Q: What surface of the target does this antibody cover?

A: The target is a Kangiella protein containing a LigA subunit domain of the extradiol ring-cleavage dioxygenase LigAB. The antibody Fv covers a largely helical surface and adjoining loops, where hydrophobic side chains lie among polar ones. Every structure and outcome here is predicted, and none rests on a binding measurement.

Q: The target sequence is: MSTLNKFLTELGTNAKLLEDYKAEPVATMKAAGLNSDEIDAVQHANIAKVKELIGDGGEYPVVVHNVKEHNL

The starting antibody is: VH: EVQLVESGGDLVKPGGSLKLSCAASGFTFSDFWMSWVRQTPDKRLEWVATINYDGSETYYPDTVKGRFTISRDNAKNTLYLQMSSLKSEDTAMYYCTRDDPLAGLLAIGMAYWGQGTSVTVSS VL: NIMMTQSPSSLAVSAGEKVTMNCKSSQSLLESYFKKNLLAWYQQKPGQSPKLLIYWASTRESGVPDRFTGSGSGTDFTLTISSVQTEDLAVYYCHQYYEGPLYTFGGGTKLEIK

The two are predicted to dock like this:
């Protein structure tokens, strides 16, 4: 499981991490070990890039802004 | 303390133009997507524009597409809405909102709203 | 676009009573990965800006009193105020962000205190 997949999965289930992310999103992603490509993909809501960075064998986080995926 | 302060609302004639500003403080402005939401006189809320954290992507409903332009200046912590070809149905209170900190991947709604700036489009 | 329908458009109750208001979406708001309903509730008191109360259909925003409860899933959502206080006089809006940034709001439910 990629660092990005692990982070996004934990973000949906860990209330403390979610609160940290809500206040300081970039700092929280850096502290979780995300690299610049991963942070950039999250910040742009780039679903295609997120899927690519997680890889084919992983379960993809469904984007909460489905318009981005829907309209690409 | 997160603060959003809108300005630039005015009375304008149909076909006119107006530029709204929203001054942001108390958070790292360049980390967040920002939106404009308007409230019409009948109290309905309508989303009108969204911009991502660095300004590279913008989004509009069909009702304002081509007439409104959202922009940001991250060095000045300021959000803008350039409105043109204004119509009477654009009459509303315009709110600046701090959008989703996850940039749309796991949205939590709009936790911070400014006080609004009033736009009236009337002959 | 996802249509949001709120009911009732207005209601009046006495302080201490339980209030229930409804929000329906034209399609499911349940995202498949985290199993979160992408639905928020806002409170707008007279002369004020909207205030976020509930996100993910049932999660209270920080500082929101326990008397506010969000429930429902898919297309049918409910905001319940278990014991209405006089300061709860407001219009309440539901908001879908499933298609964000293509957001849509319900038409609102006006709550009055007798």
């Amino acid at each position: 499981m990629s660092t990005l997949n692990k982070f996004l999965t934990e973000l949906g289930t860990n209330a403390k991490l979610l609160e940290d992310y809500k206040a300081e999103p970039v700092a929280t992603m850096k502290a979780a070990g995300l690299n610049s490509d991963e942070i950039d993909a999250v910040q742009h809501a780039n679903i295609a890039k997120v899927k690519e960075l997680i890889g084919d064998g992983g379960e993809y986080p469904v984007v909460v802004h489905n318009v981005k995926e829907h309209n690409l | 303390e997160v603060q959003l302060v809108e300005s630039g609302g005015d009375l304008v004639k149909p076909g006119g133009s107006l530029k709204l500003s929203c001054a942001a403080s108390g958070f790292t402005f360049s980390d967040f997507w920002m939106s404009w939401v308007r409230q019409t006189p009948d109290k309905r809320l309508e989303w009108v524009a969204t911009i991502n954290y660095d300004g590279s992507e913008t989004y509009y409903p069909d009702t304002v597409k081509g007439r409104f332009t959202i922009s940001r200046d991250n060095a000045k912590n300021t959000l803008y809405l350039q409105m043109s070809s204004l119509k009477s149905e654009d009459t509303a209170m315009y709110y600046c909102t701090r959008d989703d900190p996850l940039a749309g991947l796991l949205a939590i709604g709009m936790a911070y709203w400014g006080q609004g700036t009033s736009v009236t489009v009337s002959s | 676009n996802i249509m949001m329908t709120q009911s009732p458009s207005s209601l009046a109750v006495s302080a201490g009573e339980k209030v229930t208001m409804n929000c329906k979406s034209s399609q499911s708001l349940l995202e498949s990965y985290f199993k979160k309903n992408l639905l928020a509730w806002y409170q707008q008191k007279p002369g004020q800006s909207p205030k976020l109360l509930i996100y993910w259909a049932s999660t209270r925003e920080s500082g929101v009193p326990d008397r506010f409860t969000g429930s429902g899933s898919g297309t049918d959502f409910t905001l319940t105020i278990s014991s209405v206080q006089t300061e709860d006089l407001a219009v309440y809006y539901c908001h879908q962000y499933y298609e964000g940034p293509l957001y849509t709001f319900g038409g609102g439910t006006k709550l009055e205190i007798k």

Numbering is sequential along each chain, and residues not marked heavy or light are the target's. With this as the working design, what does heavy Y59R/I108F do?

A: Predicted binding is about the same, so the working design stays. In CDR-H3, heavy F108 adds L18 and Y21 to the isoleucine's contact with K22, while heavy R59 loses the tyrosine's faint touch on K68. The extra aromatic packing brings no net gain in this pair.

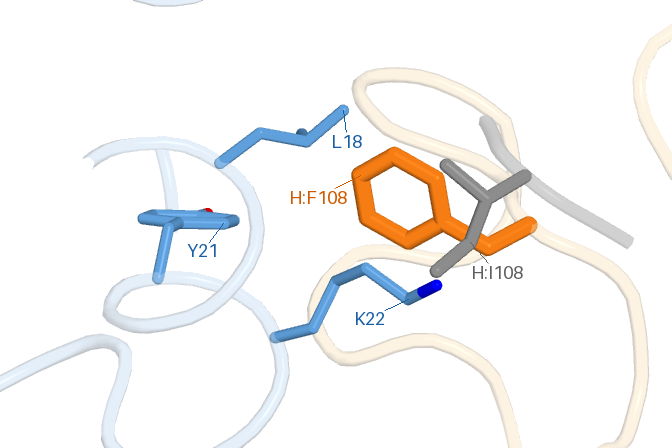
Heavy I108F is shown with the old side chain gray, the new one orange, and target L18, Y21 and K22 blue. Throughout, dashed lines are the polar contacts of just the one model drawn; the discussion ignores those that don't recur across predictions.

Q: What about heavy Y53R/I108G?

A: This variant is predicted to impair binding greatly. It removes heavy Y53 in CDR-H2, which hydrogen-bonds to D40 and H44, and the heavy I108 side chain that rests on K22. Its placement is too uncertain to describe new contacts.

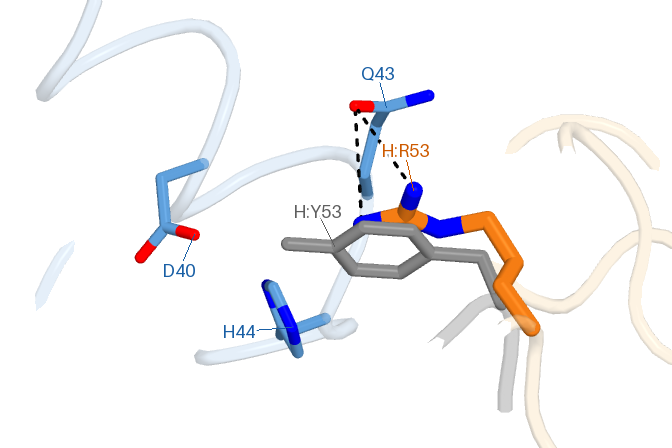
Heavy Y53R appears with target D40, Q43 and H44.

Q: And heavy D31I with light E99V?

A: The pair is predicted to impair binding. Heavy D31 in CDR-H1 lies against P25 and V26, near the like-charged E24, and light E99 in CDR-L3 grazes N66 and V67. Removing a repulsion might seem helpful, but without a reliable pose the result stays unexplained.

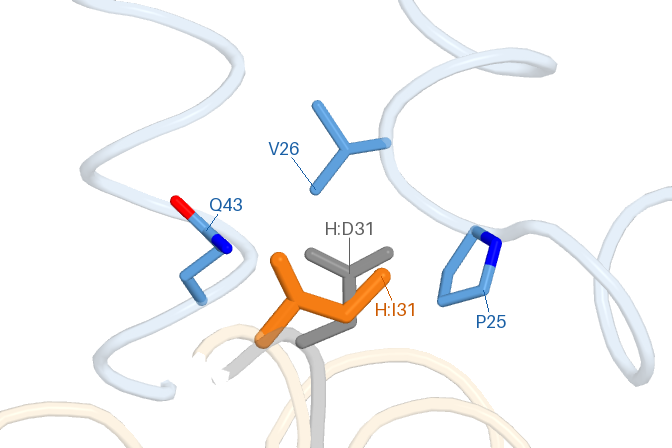
Heavy D31I is laid onto the earlier design's pose beside target P25, V26 and Q43.

Q: How does light E99L/G100Y fare?

A: It leaves predicted binding essentially unchanged. Light L99 only brushes the target, as the glutamate does. Light Y100 turns the glycine's glancing contacts into a hydrogen bond with V67, but that bond joins two backbones and makes no direct use of the ring.

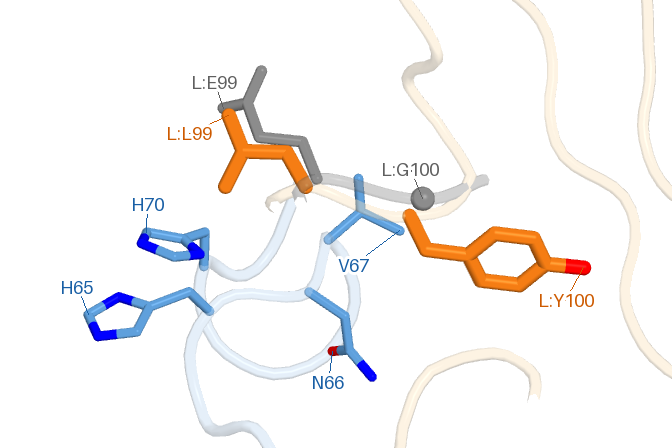
Light E99L/G100Y is drawn with target H65, N66, V67 and H70.

Q: What happens with heavy F32L/L102V?

A: These changes are predicted to impair binding. Heavy L32 loses the phenylalanine's contact with P25, and heavy V102 in CDR-H3 keeps Y21 but no longer reaches V42. The bond from heavy Y53 to D40 also goes. Smaller side chains may fill this hydrophobic surface less well.

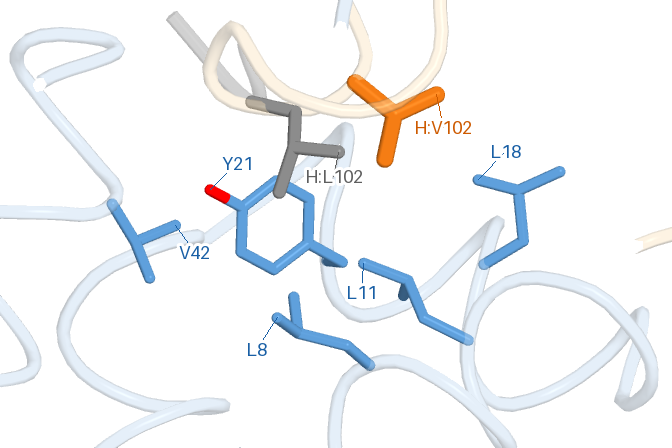
Heavy L102V is shown among target L8, L11, L18, Y21 and V42.

Q: And heavy Y53H with light E99D?

A: This pair is predicted to improve binding and becomes the working design. Heavy H53 still lies against Q43 and H44, trading the tyrosine's hydrogen bonds for one to the Q43 backbone. Light D99 meets H70 and hydrogen-bonds to it, where glutamate only grazes N66 and V67. The shorter side chains may place their polar groups better, though either change could be responsible.

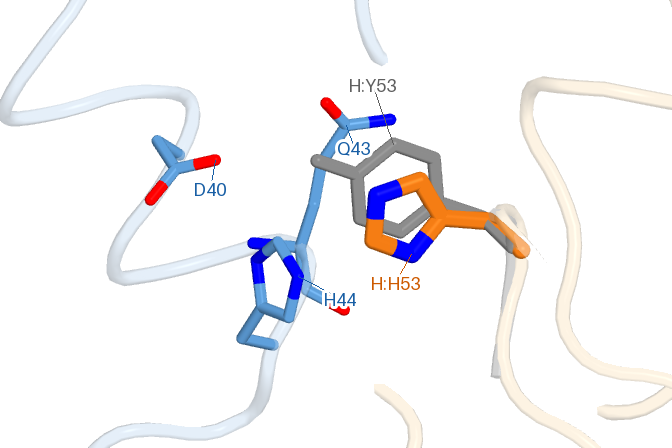
Heavy Y53H appears beside target D40, Q43 and H44.

Q: What does heavy L102W with light F34V do?

A: It is predicted to impair binding severely. Heavy W102 keeps V42 but exchanges Y21 for L8, while in CDR-L1 light V34 scarcely reaches L8, which the phenylalanine rests against. Tryptophan may be too bulky for one site, or valine too small for the other.

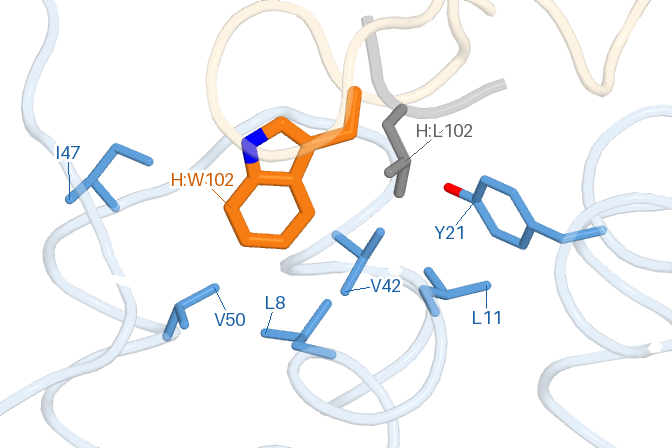
Heavy L102W is drawn among target L8, L11, Y21, V42, I47 and V50.

Q: How about heavy D31N/L102Y?

A: The variant is predicted to impair binding greatly. Heavy Y102 leaves the leucine's partners, Y21 and V42, for P25 and a hydrogen bond with Q43. Heavy N31 keeps V26 but loses P25, and heavy P101 loses P25 too. A new polar bond may be poor compensation for hydrophobic packing.

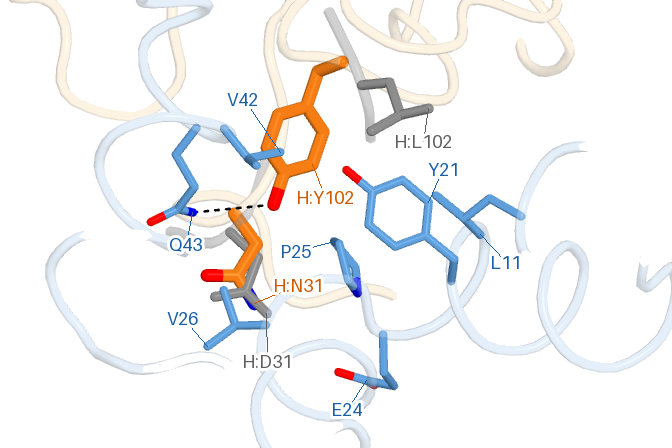
Heavy D31N/L102Y appears with target Y21, P25, V26, V42 and Q43.

Q: And heavy D31T with light G100T?

A: Together they are predicted to impair binding sharply. Heavy T31 keeps V26 and gains a backbone hydrogen bond to Q43, but loses P25. Light T100, like glycine, only skims the target. Heavy P101 comes away from Y21 and P25, which may outweigh the new bond.

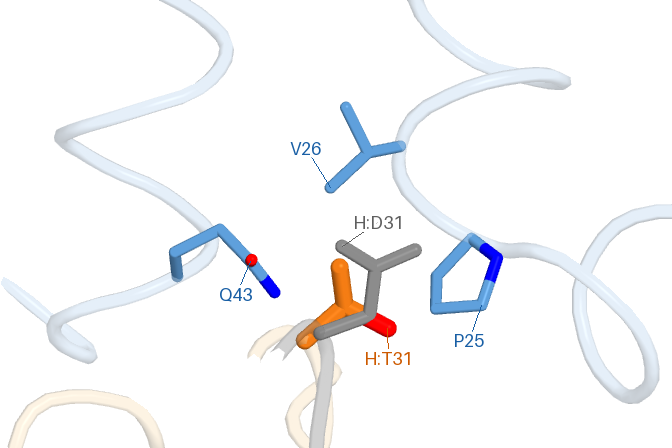
Heavy D31T is shown with target P25, V26 and Q43.

Q: What comes of heavy N52Q with light Y55D?

A: Predicted binding holds level, and neither change is kept. The longer heavy Q52 turns a faint contact with H44 into packing and a bond to its backbone. In the framework, light D55 gives up the tyrosine's contact with L18. Gain and loss may cancel.

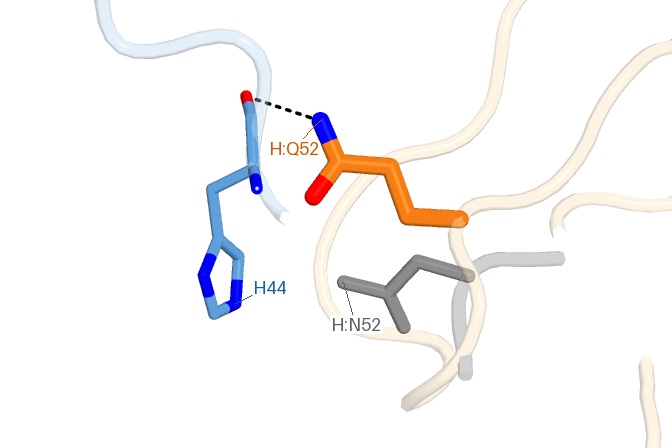
Heavy N52Q is drawn beside target H44.

Q: What about heavy H53Q with light L102P?

A: That combination is predicted to impair binding greatly. Heavy Q53 keeps its packing with Q43 but loses the backbone bond and H44. Light P102 loses the leucine's slight touch on H70, and the salt bridge from heavy E57 to K68 disappears. Proline may also constrain CDR-L3 unfavorably.

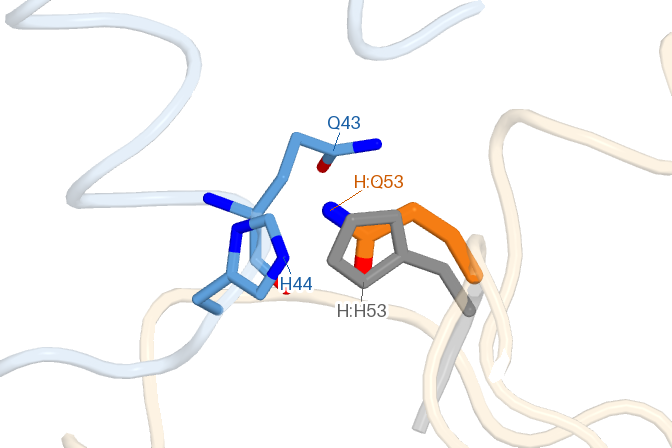
Heavy H53Q appears with target Q43 and H44.

Q: And heavy H53Q with light Y98Q instead?

A: This is also predicted to impair binding, though less. Heavy Q53 now hydrogen-bonds to Q43, and light Q98 grazes V64 where tyrosine has no stable contact. Both glutamine variants lack packing on H44 from this position, suggesting that a ring suits it.

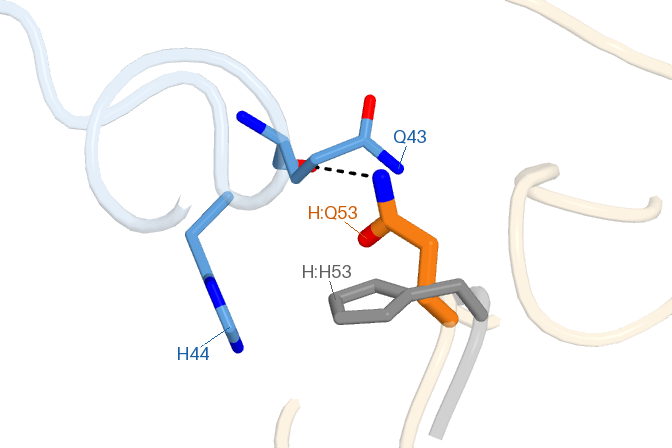
Target Q43 and H44 are drawn around heavy H53Q.

Q: How does heavy G104A with light D99E fare?

A: It is predicted to impair binding. Light E99 loses the aspartate's hydrogen bond to H70, consistent with the shorter acid fitting better. Heavy A104 presses on A45 where glycine skims H65, and light-chain contacts with G12 and L18 vanish, so the added methyl may contribute too.

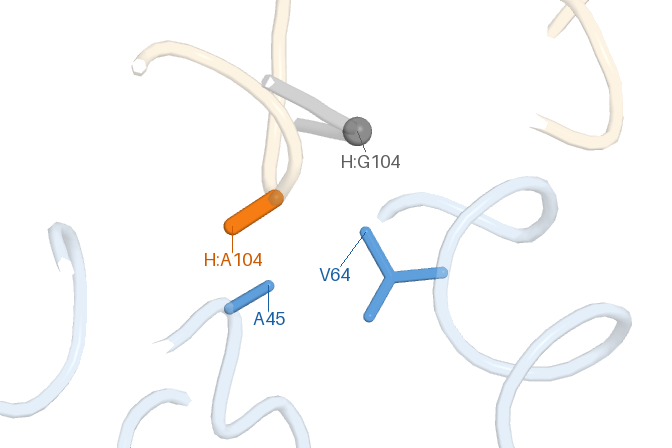
Heavy G104A is shown with target A45 and V64, the old binder laid onto the new pose.

Q: What does light Y97N/Y98L do?

A: It makes no appreciable difference to predicted binding and is not kept. Neither CDR-L3 tyrosine holds a lasting target contact, and of their replacements only light L98 brushes N66, so there seems little to lose directly.

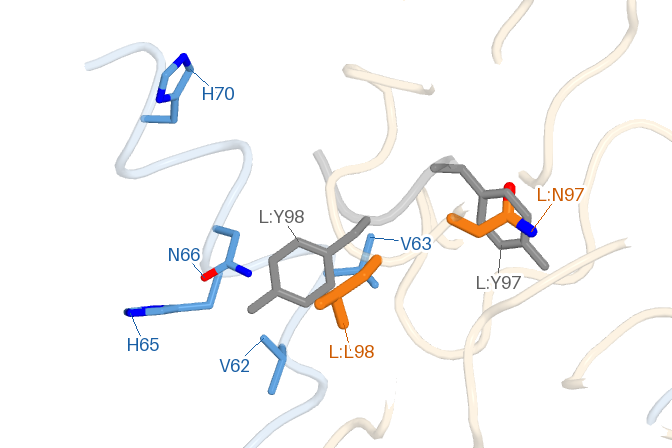
Light Y97N/Y98L appears with target V62, V63, H65, N66 and H70.

Q: And heavy T28H/F32L?

A: These CDR-H1 changes are predicted to impair binding severely. Heavy H28 meets E24 more fully than threonine does, and heavy L32 still touches P25. However, heavy P101 loses Y21 and P25, so the harm may arise indirectly, through the seating of CDR-H3.

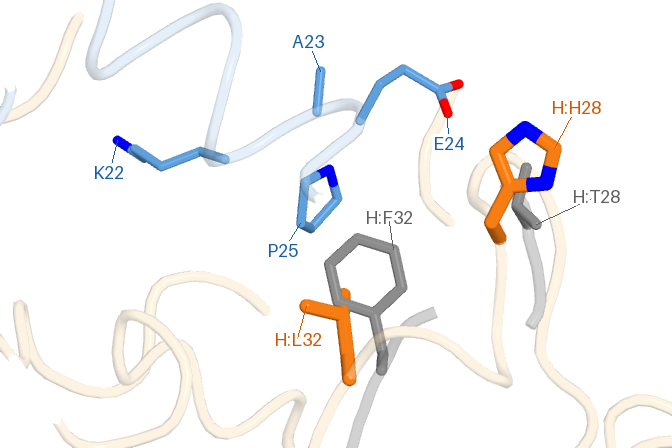
Heavy T28H/F32L is drawn with target K22, A23, E24 and P25.

Q: What happens with light L38Y/Y97N?

A: The variant is predicted to improve binding and becomes the working design. Neither position steadily contacts the target, before or after. Elsewhere, heavy L106 gains L8 and G12, while heavy H53 and heavy D54 lose hydrogen bonds and heavy P101 loses P25. The loops may settle differently, but the contacts don't clearly explain the gain. Light Y97N also occurs in a neutral variant, which points toward light L38Y in CDR-L1 without isolating it.

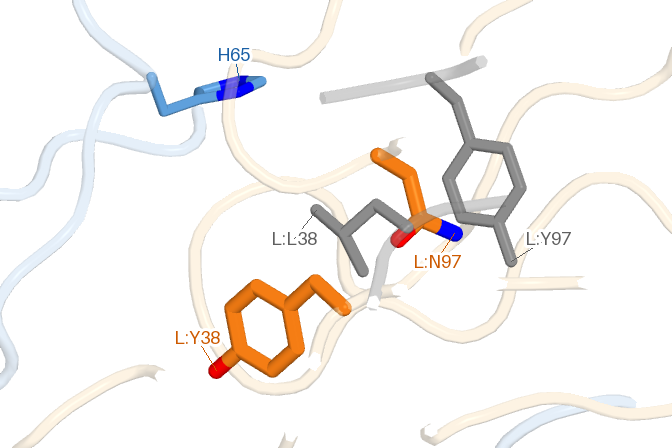
Light L38Y/Y97N is shown with target H65.

Q: How about heavy G104S/I108L?

A: The pair is predicted to impair binding. Heavy S104 skims A45, V63 and H65 instead of I47, and heavy L108 adds L18 to K22. Although some hydrogen bonds return, heavy P101 loses Y21 and heavy L102 loses L11. As with alanine, replacing the glycine may disturb the shape of CDR-H3.

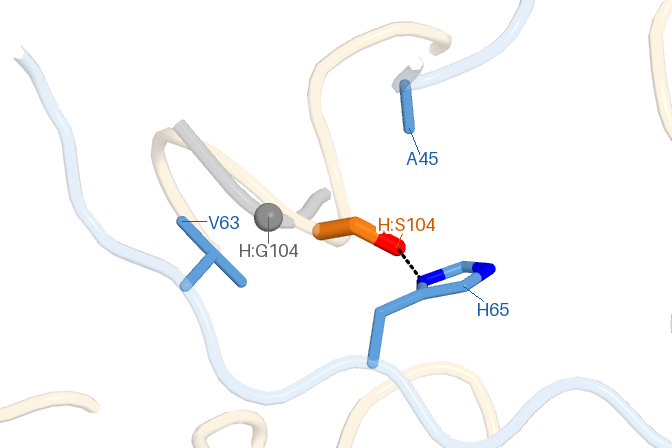
Heavy G104S appears with target A45, V63 and H65.

Q: Which design is best overall?

A: The one carrying heavy Y53H and light L38Y/Y97N/E99D. Together these changes are predicted to improve binding greatly over the start, with moderate confidence in the modelled interface.

Its sequence is: VH: EVQLVESGGDLVKPGGSLKLSCAASGFTFSDFWMSWVRQTPDKRLEWVATINHDGSETYYPDTVKGRFTISRDNAKNTLYLQMSSLKSEDTAMYYCTRDDPLAGLLAIGMAYWGQGTSVTVSS VL: NIMMTQSPSSLAVSAGEKVTMNCKSSQSLLESYFKKNYLAWYQQKPGQSPKLLIYWASTRESGVPDRFTGSGSGTDFTLTISSVQTEDLAVYYCHQNYDGPLYTFGGGTKLEIK

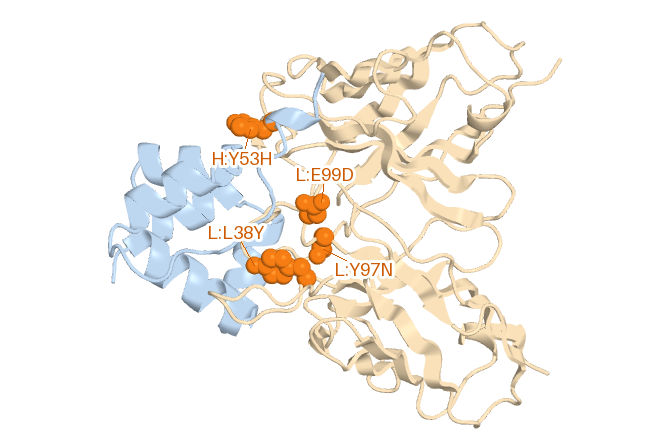
The whole final complex has the target pale blue, the binder pale orange, and side chains that differ from the start as orange spheres.

Q: What does this target want from a binder?

A: The predictions favor a hydrophobic CDR-H3 against the helices: heavy P101 on Y21, heavy L102 on L11 and Y21, heavy L105 on V42, I47 and V50, and heavy L106 on L8, L11 and G12. Rings surround it, with heavy F32 on P25, heavy W33 and heavy H53 on H44, light Y33 on Y60 and P61, light F34 on L8, and light W56 on L18. Two acids, heavy E57 and light E61, pair with K68 and K22 respectively. The favored design also has a short acid at light 99, tyrosine at light 38 and asparagine at light 97, though none is a firm contact in the final model.

The predictions argue against replacing heavy D31, resizing heavy L102, adding a side chain at heavy G104, or removing the rings at heavy 32 and 53. Each warning comes from paired changes, so individual blame is uncertain. Extra hydrogen bonds alone are a poor guide, since several variants gain them and still have weaker predicted binding.